Nanobody edits against a DUF4440 domain-containing protein

The target was a DUF4440 domain-containing protein from Bacteroidota, and the sequence used may represent only one domain of it.

Target sequence: MSSVHSAVFFKRQEEEKIRLSRMDSNMAISNQDVAGVAKYWMEDIVVISGEGGQYCGKAKLLKTWKEMFNKKSPLFERLPSVIEIGDSGILAWETGTWNYKDAPYRGNYSAMWRKIDGLWLTQSELFVSMD

The binder was a 125-residue nanobody (VHH). Residues are numbered sequentially along each chain, not by an antibody scheme.

Starting nanobody: EVQLLESGGGLVQPGGSLRLSCAASGRTFSTYPMGWFRQAPGKGREFVATITRRGSGAYYGDSVKGRFTISRDNSKNTAYLQMNSLRAEDTAVYYCAAGRAGFFSEFLESFIDYWGQGTQVTVSS

Predicted structure:
Amino acid sequence: MSSVHSAVFFKRQEEEKIRLSRMDSNMAISNQDVAGVAKYWMEDIVVISGEGGQYCGKAKLLKTWKEMFNKKSPLFERLPSVIEIGDSGILAWETGTWNYKDAPYRGNYSAMWRKIDGLWLTQSELFVSMD
Amino acid sequence: EVQLLESGGGLVQPGGSLRLSCAASGRTFSTYPMGWFRQAPGKGREFVATITRRGSGAYYGDSVKGRFTISRDNSKNTAYLQMNSLRAEDTAVYYCAAGRAGFFSEFLESFIDYWGQGTQVTVSS
């Protein structure tokens, strides 16, 4: 296998890991499993939730997700479109769409993932409403 | 930057109807999803309904589904709540709300940027 083919194969394997993690995260949201939702967050994750909401740190994000589940808010999902592994092999870029399953809110998102000790974790997410 | 003023509250008999209005002043009404919350005496504020920025869709709390309809007219900077088949448990102060669009939407009062002062709705025979 040439070094070019090995690099392409490696990046596709890493992309698949991220896609599976996003599927697992969507399942955790559907099951209202806060621990499962938080499984893929870095401790210093930053989320920009739209027109001014900024959530810094895993603890703040956990509190927010717990409140959403406790108040029986509509269930959210992210559907990745593009995942690109950076040349370092330890950063990745994700873009896709987001929506609520039972509410008419939808839009686009992007995320940056970082590989820590062999595991892909989300370092940041950005959301824009397209409704 | 956005000021919200509710109107249309009042006393109505069970089974009756009311239409609440929420007039907005400020430049960018059409950039906000709009919502309604209510607070009965001795209770916390309860989510009632929300509508997308363009009015393309709406979402309702379980207690009001099928009876209440939220709408908006962006040309008049006004949101509406049509309340039909009113019951005694609908008695509350109703608040208009303008939230931030995005991931953590106006379903939770903690994500609301602007509140009206409220209008009283009383359902009594």

The site on the target combined a helical stretch from Leu61 to Lys71, strand residues including Tyr55, Phe76, Tyr100 and Phe127, and loops bearing Glu51, Tyr105 and Asp131. The nanobody approached it with CDR2 and CDR3. All structures and binding outcomes described here came from computation, and none was measured. Each mutant was compared with the parent sequence, meaning the best design at that point.

Mutant 1. G57S added a small polar side chain in CDR2, where Gly57 had only grazed the target's Pro104. Predicted affinity fell, and the mutant could not be placed on the target with confidence. So slight a contact did not explain the loss, although the loop may have relied on a backbone shape that glycine adopts most easily.

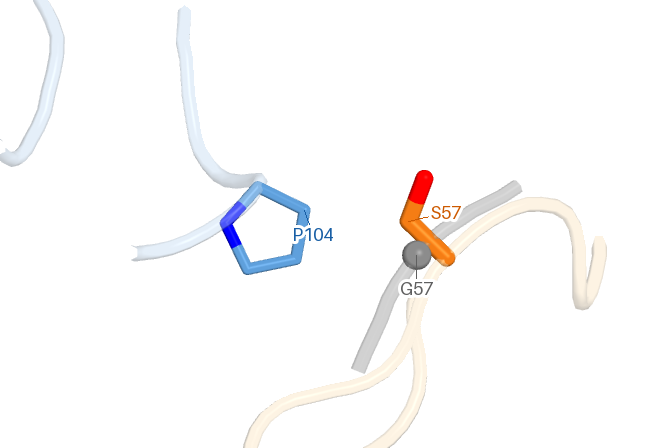
G57S beside the target's Pro104, with the old side chain in gray, the new one in orange and target residues in blue. Throughout, dashed lines are the polar contacts of just the one model drawn; the description keeps to bonds found in a majority of the models.

Mutant 2. F103S replaced a CDR3 ring that had rested against the target's Ser49, Trp65, Phe76 and Phe127, while its backbone hydrogen-bonded to target Tyr100. The edit was computed to be strongly unfavorable. No reliable binding pose emerged. A small hydroxyl side chain was probably a poor occupant for this largely aromatic pocket, which would have lost its nonpolar partner.

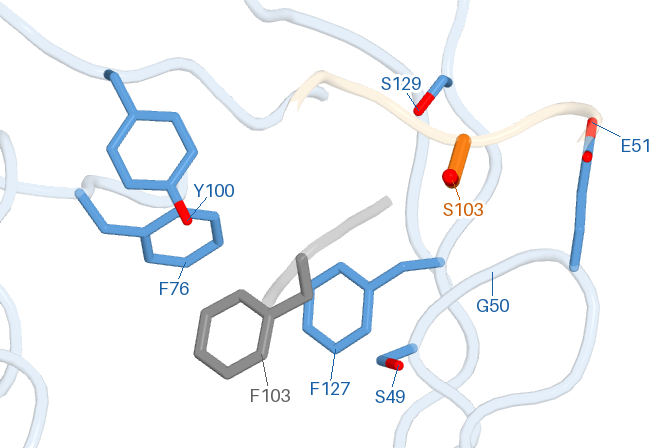
F103S overlaid on the parent's pose, with target residues including Ser49, Phe76, Tyr100 and Phe127.

Mutant 3. G57D put an acidic side chain in place of the CDR2 glycine that brushed target Pro104. Predicted affinity dropped, and the binding geometry was left uncertain. Since neutral serine had also been disfavored, the loss of glycine was a likelier cause than the added charge.

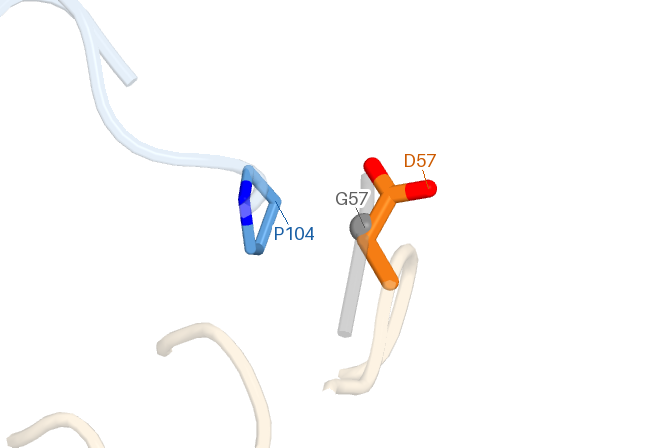
G57D near the target's Pro104.

Mutant 4. F104K+E106L changed two CDR3 residues. Phe104 had lain against the target's Ser49, Tyr55, Leu61, Thr64, Trp65 and Met68, and Glu106 had both touched and hydrogen-bonded to target Tyr105. The pair was computed to be unfavorable and gave no dependable model of the complex. Burying a lysine in a mostly nonpolar patch and giving up a hydrogen bond were both plausible costs, but this mutant could not separate them.

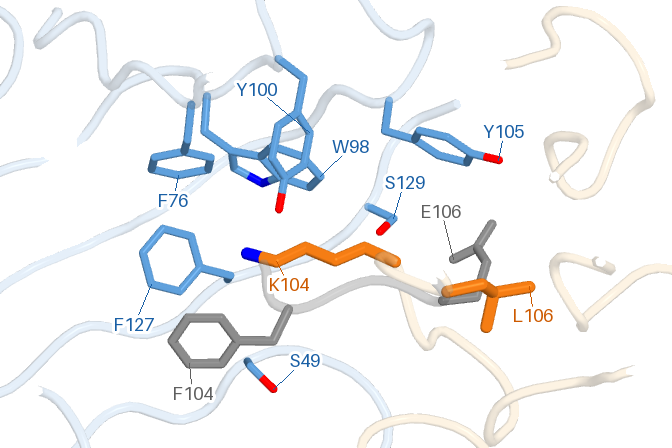
F104K+E106L overlaid on the parent's pose, with target residues including Ser49, Phe76, Tyr100 and Tyr105.

Mutant 5. F104R exchanged the same phenylalanine, seated against target Tyr55 and the helix around Trp65, for arginine. Predicted affinity declined, with no trustworthy pose to inspect. A positive charge here was thus disfavored even with the binder's Glu106 intact, probably because the patch offered little to compensate for stripping water from a charged group.

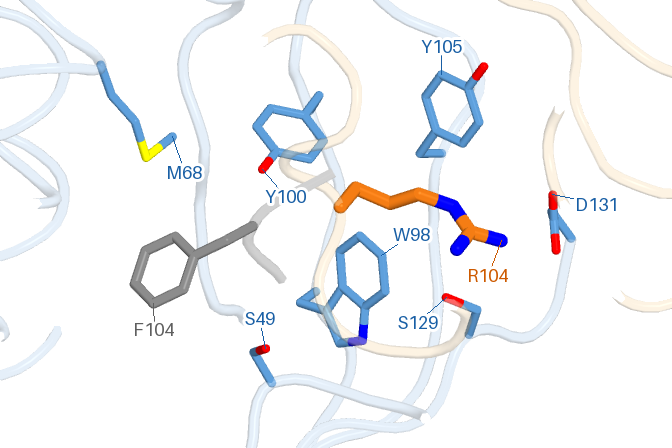
F104R overlaid on the parent's pose, with target residues including Ser49, Met68 and Tyr100.

Mutant 6. F107E substituted a carboxylate for the CDR3 ring that had nestled among the target's Pro74, Tyr100, Ala103 and Tyr105. Predicted affinity fell steeply, and the model did not settle on a binding mode. Those neighbors presented rings and small nonpolar groups, which likely suited phenylalanine far better than a charge that needs water or a counterion.

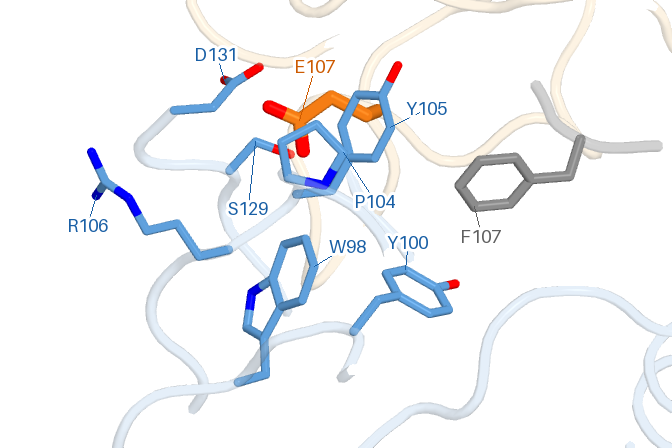
F107E overlaid on the parent's pose, with target residues including Tyr100, Pro104 and Tyr105.

Mutant 7. F104L put leucine in place of the ring that touched target Ser49, Tyr55, Leu61, Thr64, Trp65 and Met68. Predicted affinity was essentially unchanged, and the parent sequence was retained. Leu104 contacted the target's Thr64, Met68 and Tyr100, and took over the backbone hydrogen bond to Tyr100 from binder Phe103. Elsewhere, the binder's Arg100 reached target Glu51 and its Phe103 reached target Val47. Alongside the charged substitutions, this suggested that nonpolar character mattered more at position 104 than an aromatic ring.

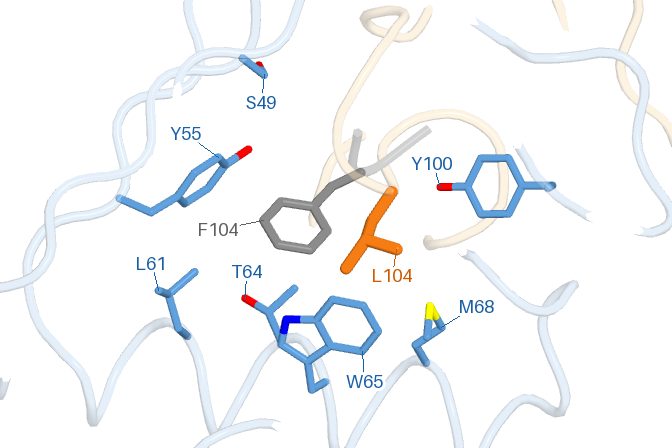
F104L with target residues including Tyr55, Thr64, Trp65, Met68 and Tyr100.

Mutant 8. T50L altered a CDR2 threonine that had leaned on target Tyr105 and formed a hydrogen bond with it. The edit was computed to be unfavorable, and the nanobody's position became uncertain. Leucine has no hydroxyl to preserve that bond, and its greater bulk may also have crowded the tyrosine.

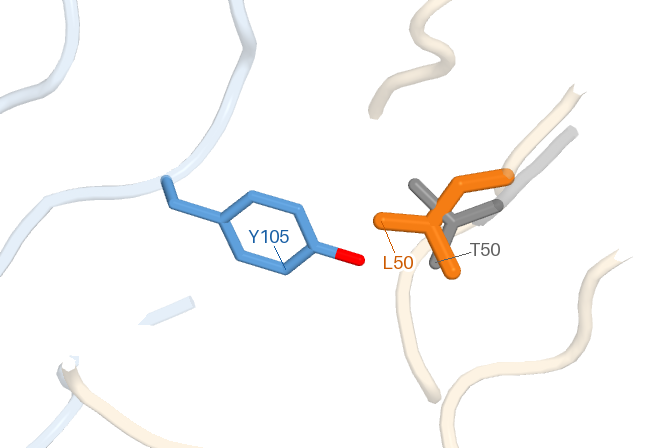
T50L beside the target's Tyr105.

Mutant 9. R53N shortened and neutralized a CDR2 arginine that had formed salt bridges with the target's Glu51 and Asp131 and a hydrogen bond to the backbone of target Ser129. A large fall in predicted affinity followed. No credible pose was obtained, but asparagine presumably lacked both the reach and the charge to link the two acidic residues.

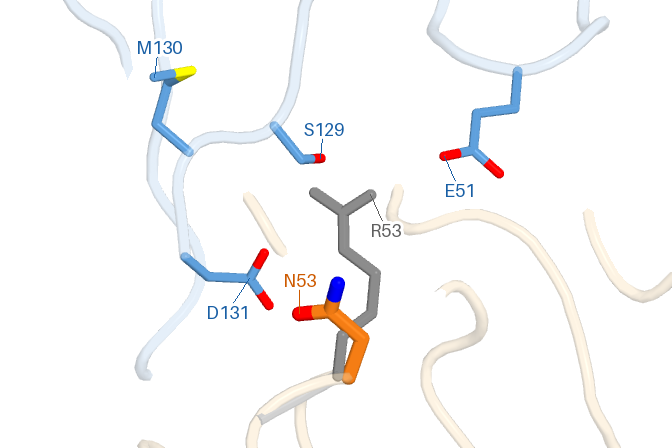
R53N overlaid on the parent's pose, with the target's Glu51, Ser129, Met130 and Asp131.

Mutant 10. S105I enlarged a CDR3 serine that had made only glancing contact with target Tyr100 and Tyr105. The edit was computed to be about neutral and was not carried forward. Ile105 merely skimmed target Tyr100, so the added nonpolar surface apparently found little to bury itself against.

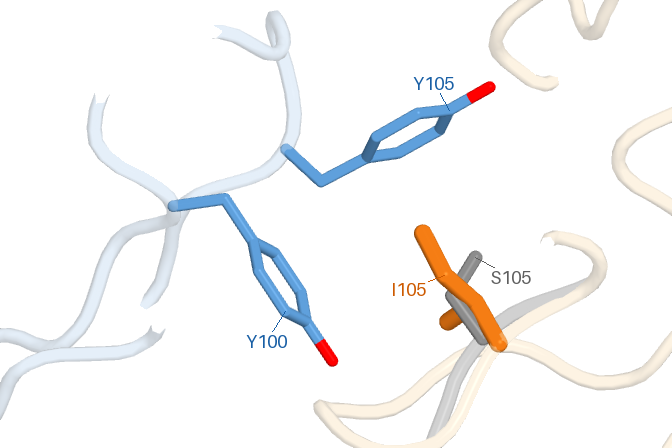
S105I near the target's Tyr100 and Tyr105.

Mutant 11. G57T introduced a beta-branched residue at the glycine that lay lightly against target Pro104. Predicted affinity fell sharply, and the complex could not be modelled with confidence. Serine, aspartate and threonine had now all been disfavored, consistent with a tight or conformationally demanding spot in CDR2. Branching close to the backbone may have aggravated the strain.

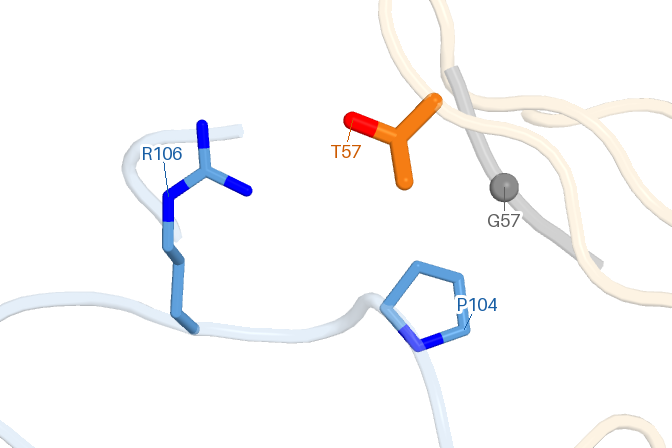
G57T with the target's Pro104 and Arg106.

Mutant 12. F111R placed arginine late in CDR3, where phenylalanine had rested on the target's Tyr55 and Thr64. Predicted affinity rose, and this mutant became the parent sequence. Arg111 still lay against Tyr55 and now hydrogen-bonded to both target residues. The binder's Arg100 gained contact with target Glu51, and its Ala101 formed a backbone-to-backbone hydrogen bond with that glutamate. The backbone bond to target Tyr100 passed from binder Phe103 to Phe104. Arginine probably suited this spot because it could keep a flat contact with the tyrosine ring while engaging hydroxyl groups that phenylalanine could not.

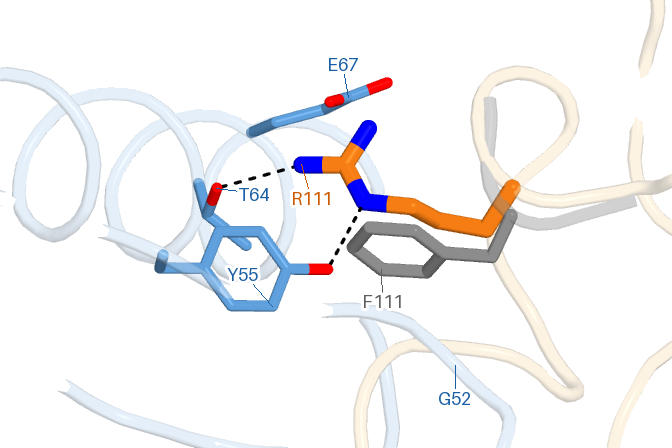
F111R with the target's Gly52, Tyr55, Thr64 and Glu67.

Mutant 13. Y59M replaced the CDR2 tyrosine that had covered the target's Pro74, Asp102 and Ala103. The edit was computed to be highly unfavorable and left no well-defined pose. A flexible methionine probably could not reproduce the broad, rigid face that the ring had presented to these loop residues.

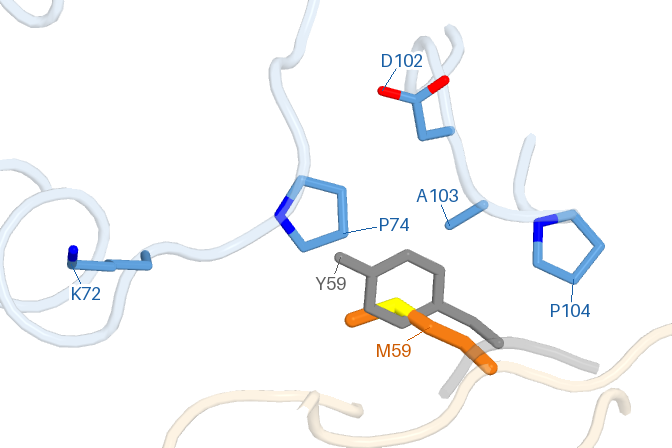
Y59M with target residues including Pro74, Asp102 and Ala103.

Mutant 14. R100H changed a CDR3 arginine that, in the parent sequence, ran along the target's Glu51 and Gly52. Predicted affinity dropped markedly, and the binding mode was unresolved. Histidine is shorter and mostly uncharged at neutral pH, so it may have lost both the fit along this loop and a general attraction to the glutamate.

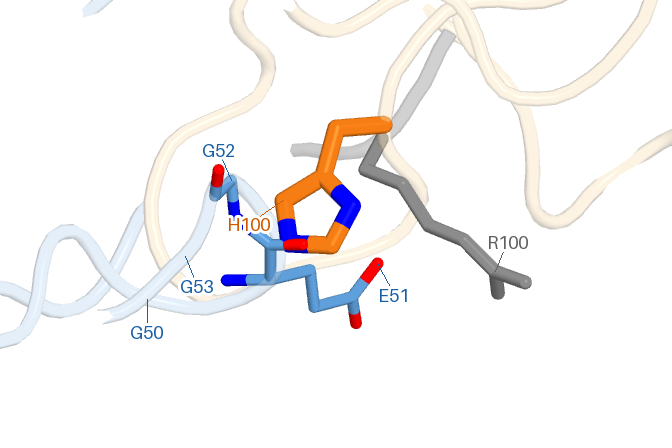
R100H overlaid on the parent's pose, with the target's Gly50, Glu51, Gly52 and Gly53.

Mutant 15. F103V put a smaller, branched side chain in place of the ring touching target Ser49, Trp65, Phe76 and Phe127. The edit was computed to be favorable and joined F111R in the parent sequence. Val103 kept the contacts with Ser49, Phe76 and Phe127, exchanged Trp65 for Trp98, and formed a backbone-to-backbone hydrogen bond with Ser49. The binder's Phe104 gained contacts with target Ser49 and Phe76, and its Arg53 gained a hydrogen bond to target Ser129. Taken with F103S, this suggested that the pocket needed a nonpolar occupant, and that a compact one let the loop sit closer.

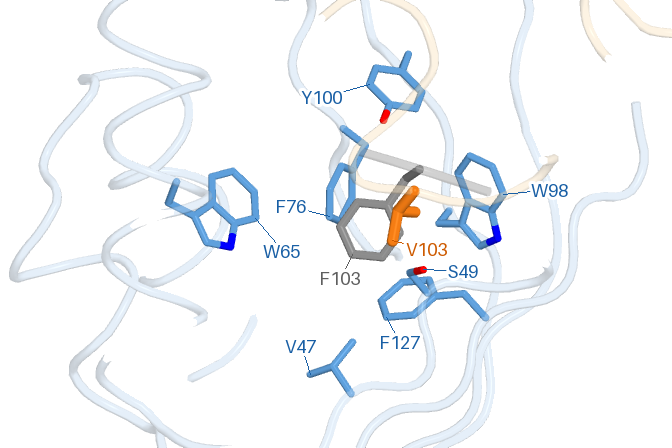
F103V with target residues including Ser49, Trp65, Phe76, Trp98 and Phe127.

Mutant 16. P33D introduced an acid in CDR1, where proline had been in marginal contact with target Tyr105. Predicted affinity decreased. Asp33 lay close to the like charge of target Asp131. The binder's Arg53 lost its salt bridge to target Glu51 and its hydrogen bond to Ser129, and binder Ile51 lost its backbone hydrogen bond to target Tyr105. Repulsion between the aspartates may have unsettled the neighboring CDR2 contacts, although removing the rigid proline could also have contributed.

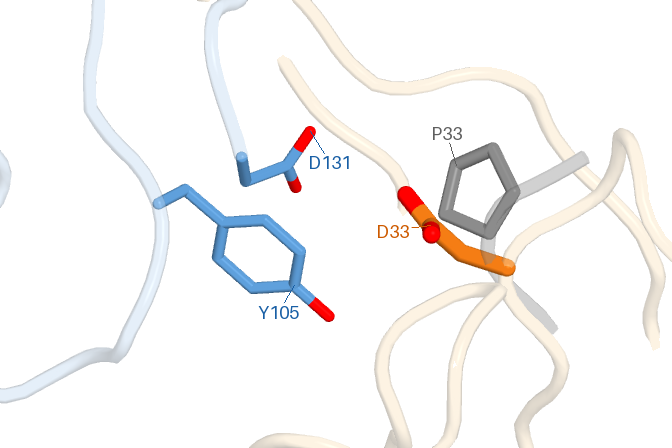
P33D with the target's Tyr105 and Asp131.

Mutant 17. G102F added a large ring at a CDR3 glycine that had passed close to the target's Ser49, Gly50, Trp98, Tyr100 and Ser129. The computed effect was strongly unfavorable. Phe102 made only faint contact with target Ser49 and Tyr100. The binder also lost the backbone hydrogen bonds from Ala101 to target Glu51 and from Ile51 to target Tyr105, along with the contact between its Arg100 and target Gly52. The ring probably had no room and displaced the loop.

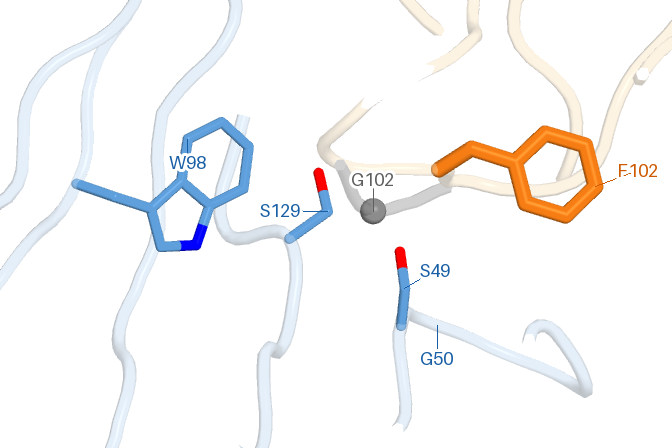
G102F with the target's Ser49, Gly50, Trp98 and Ser129.

Mutant 18. A58S+G99S introduced serines at CDR2 Ala58, which had grazed target Pro104, and CDR3 Gly99, which had no persistent target contact. Predicted affinity rose, and both edits were kept. Ser58 still only brushed Pro104, and Ser99 made no lasting contact. Elsewhere, binder Pro33 settled against target Tyr105 and the backbone of binder Gly102 hydrogen-bonded to target Ser129, while Arg53 gave up its bond to that serine. The edited residues' own contacts did not explain the gain. An indirect effect on loop shape was possible, but neither edit could be credited alone.

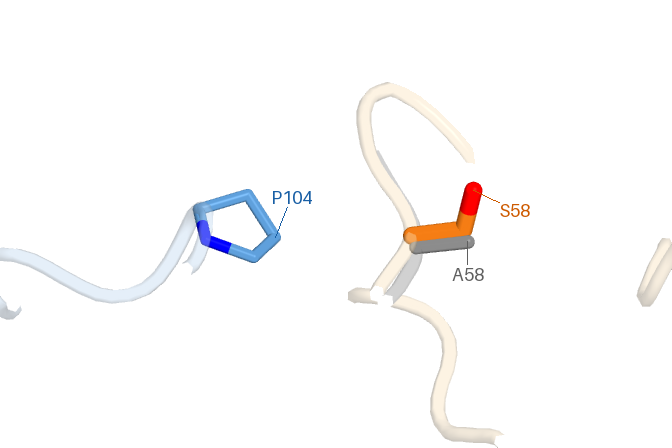
A58S beside the target's Pro104.

The best design overall was this last mutant, which carried A58S+G99S+F103V+F111R. Its predicted affinity was far higher than that of the starting nanobody, and its interface was modelled with confidence. In that model, binder Arg111 also formed a salt bridge with target Glu67.

Final nanobody: EVQLLESGGGLVQPGGSLRLSCAASGRTFSTYPMGWFRQAPGKGREFVATITRRGSGSYYGDSVKGRFTISRDNSKNTAYLQMNSLRAEDTAVYYCAASRAGVFSEFLESRIDYWGQGTQVTVSS

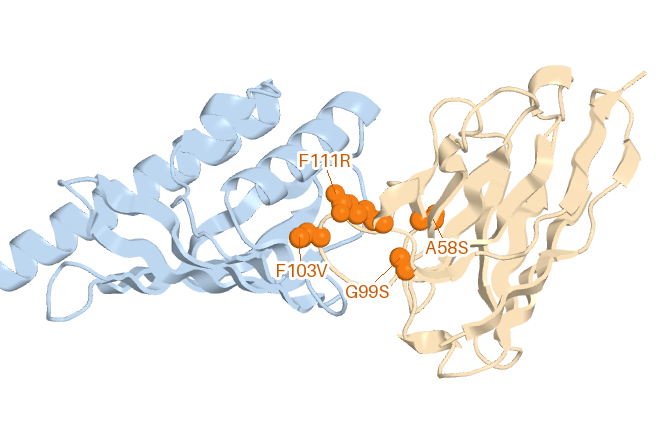
The final complex, with the target in pale blue, the nanobody in pale orange and the side chains that differ from the start as orange spheres.

Against this target, the predictions favored a nonpolar center in the binder's CDR3. Position 103 did best with a compact valine against target Phe76, Trp98 and Phe127. Position 104 accepted phenylalanine or leucine against the helix bearing Thr64 and Met68, and position 107 favored its phenylalanine among target Pro74, Tyr100 and Tyr105. In CDR2, the models preferred the ring of Tyr59 over the target's loops and the hydroxyl of Thr50 beside target Tyr105.

Around that center, the predictions favored binder arginines facing acidic and hydroxyl groups: Arg53 between target Glu51 and Asp131, Arg100 along Glu51 and Gly52, and Arg111 at Tyr55, Thr64 and Glu67. They also favored retaining the binder's glycines at 57 and 102 and adding the serines at 58 and 99 as a pair, while isoleucine at 105 offered no advantage. The changes they advised against were polar or charged side chains in the nonpolar center, shorter replacements for Arg53 or Arg100, an acid near target Asp131, and added bulk where the binder's glycines passed close to the target.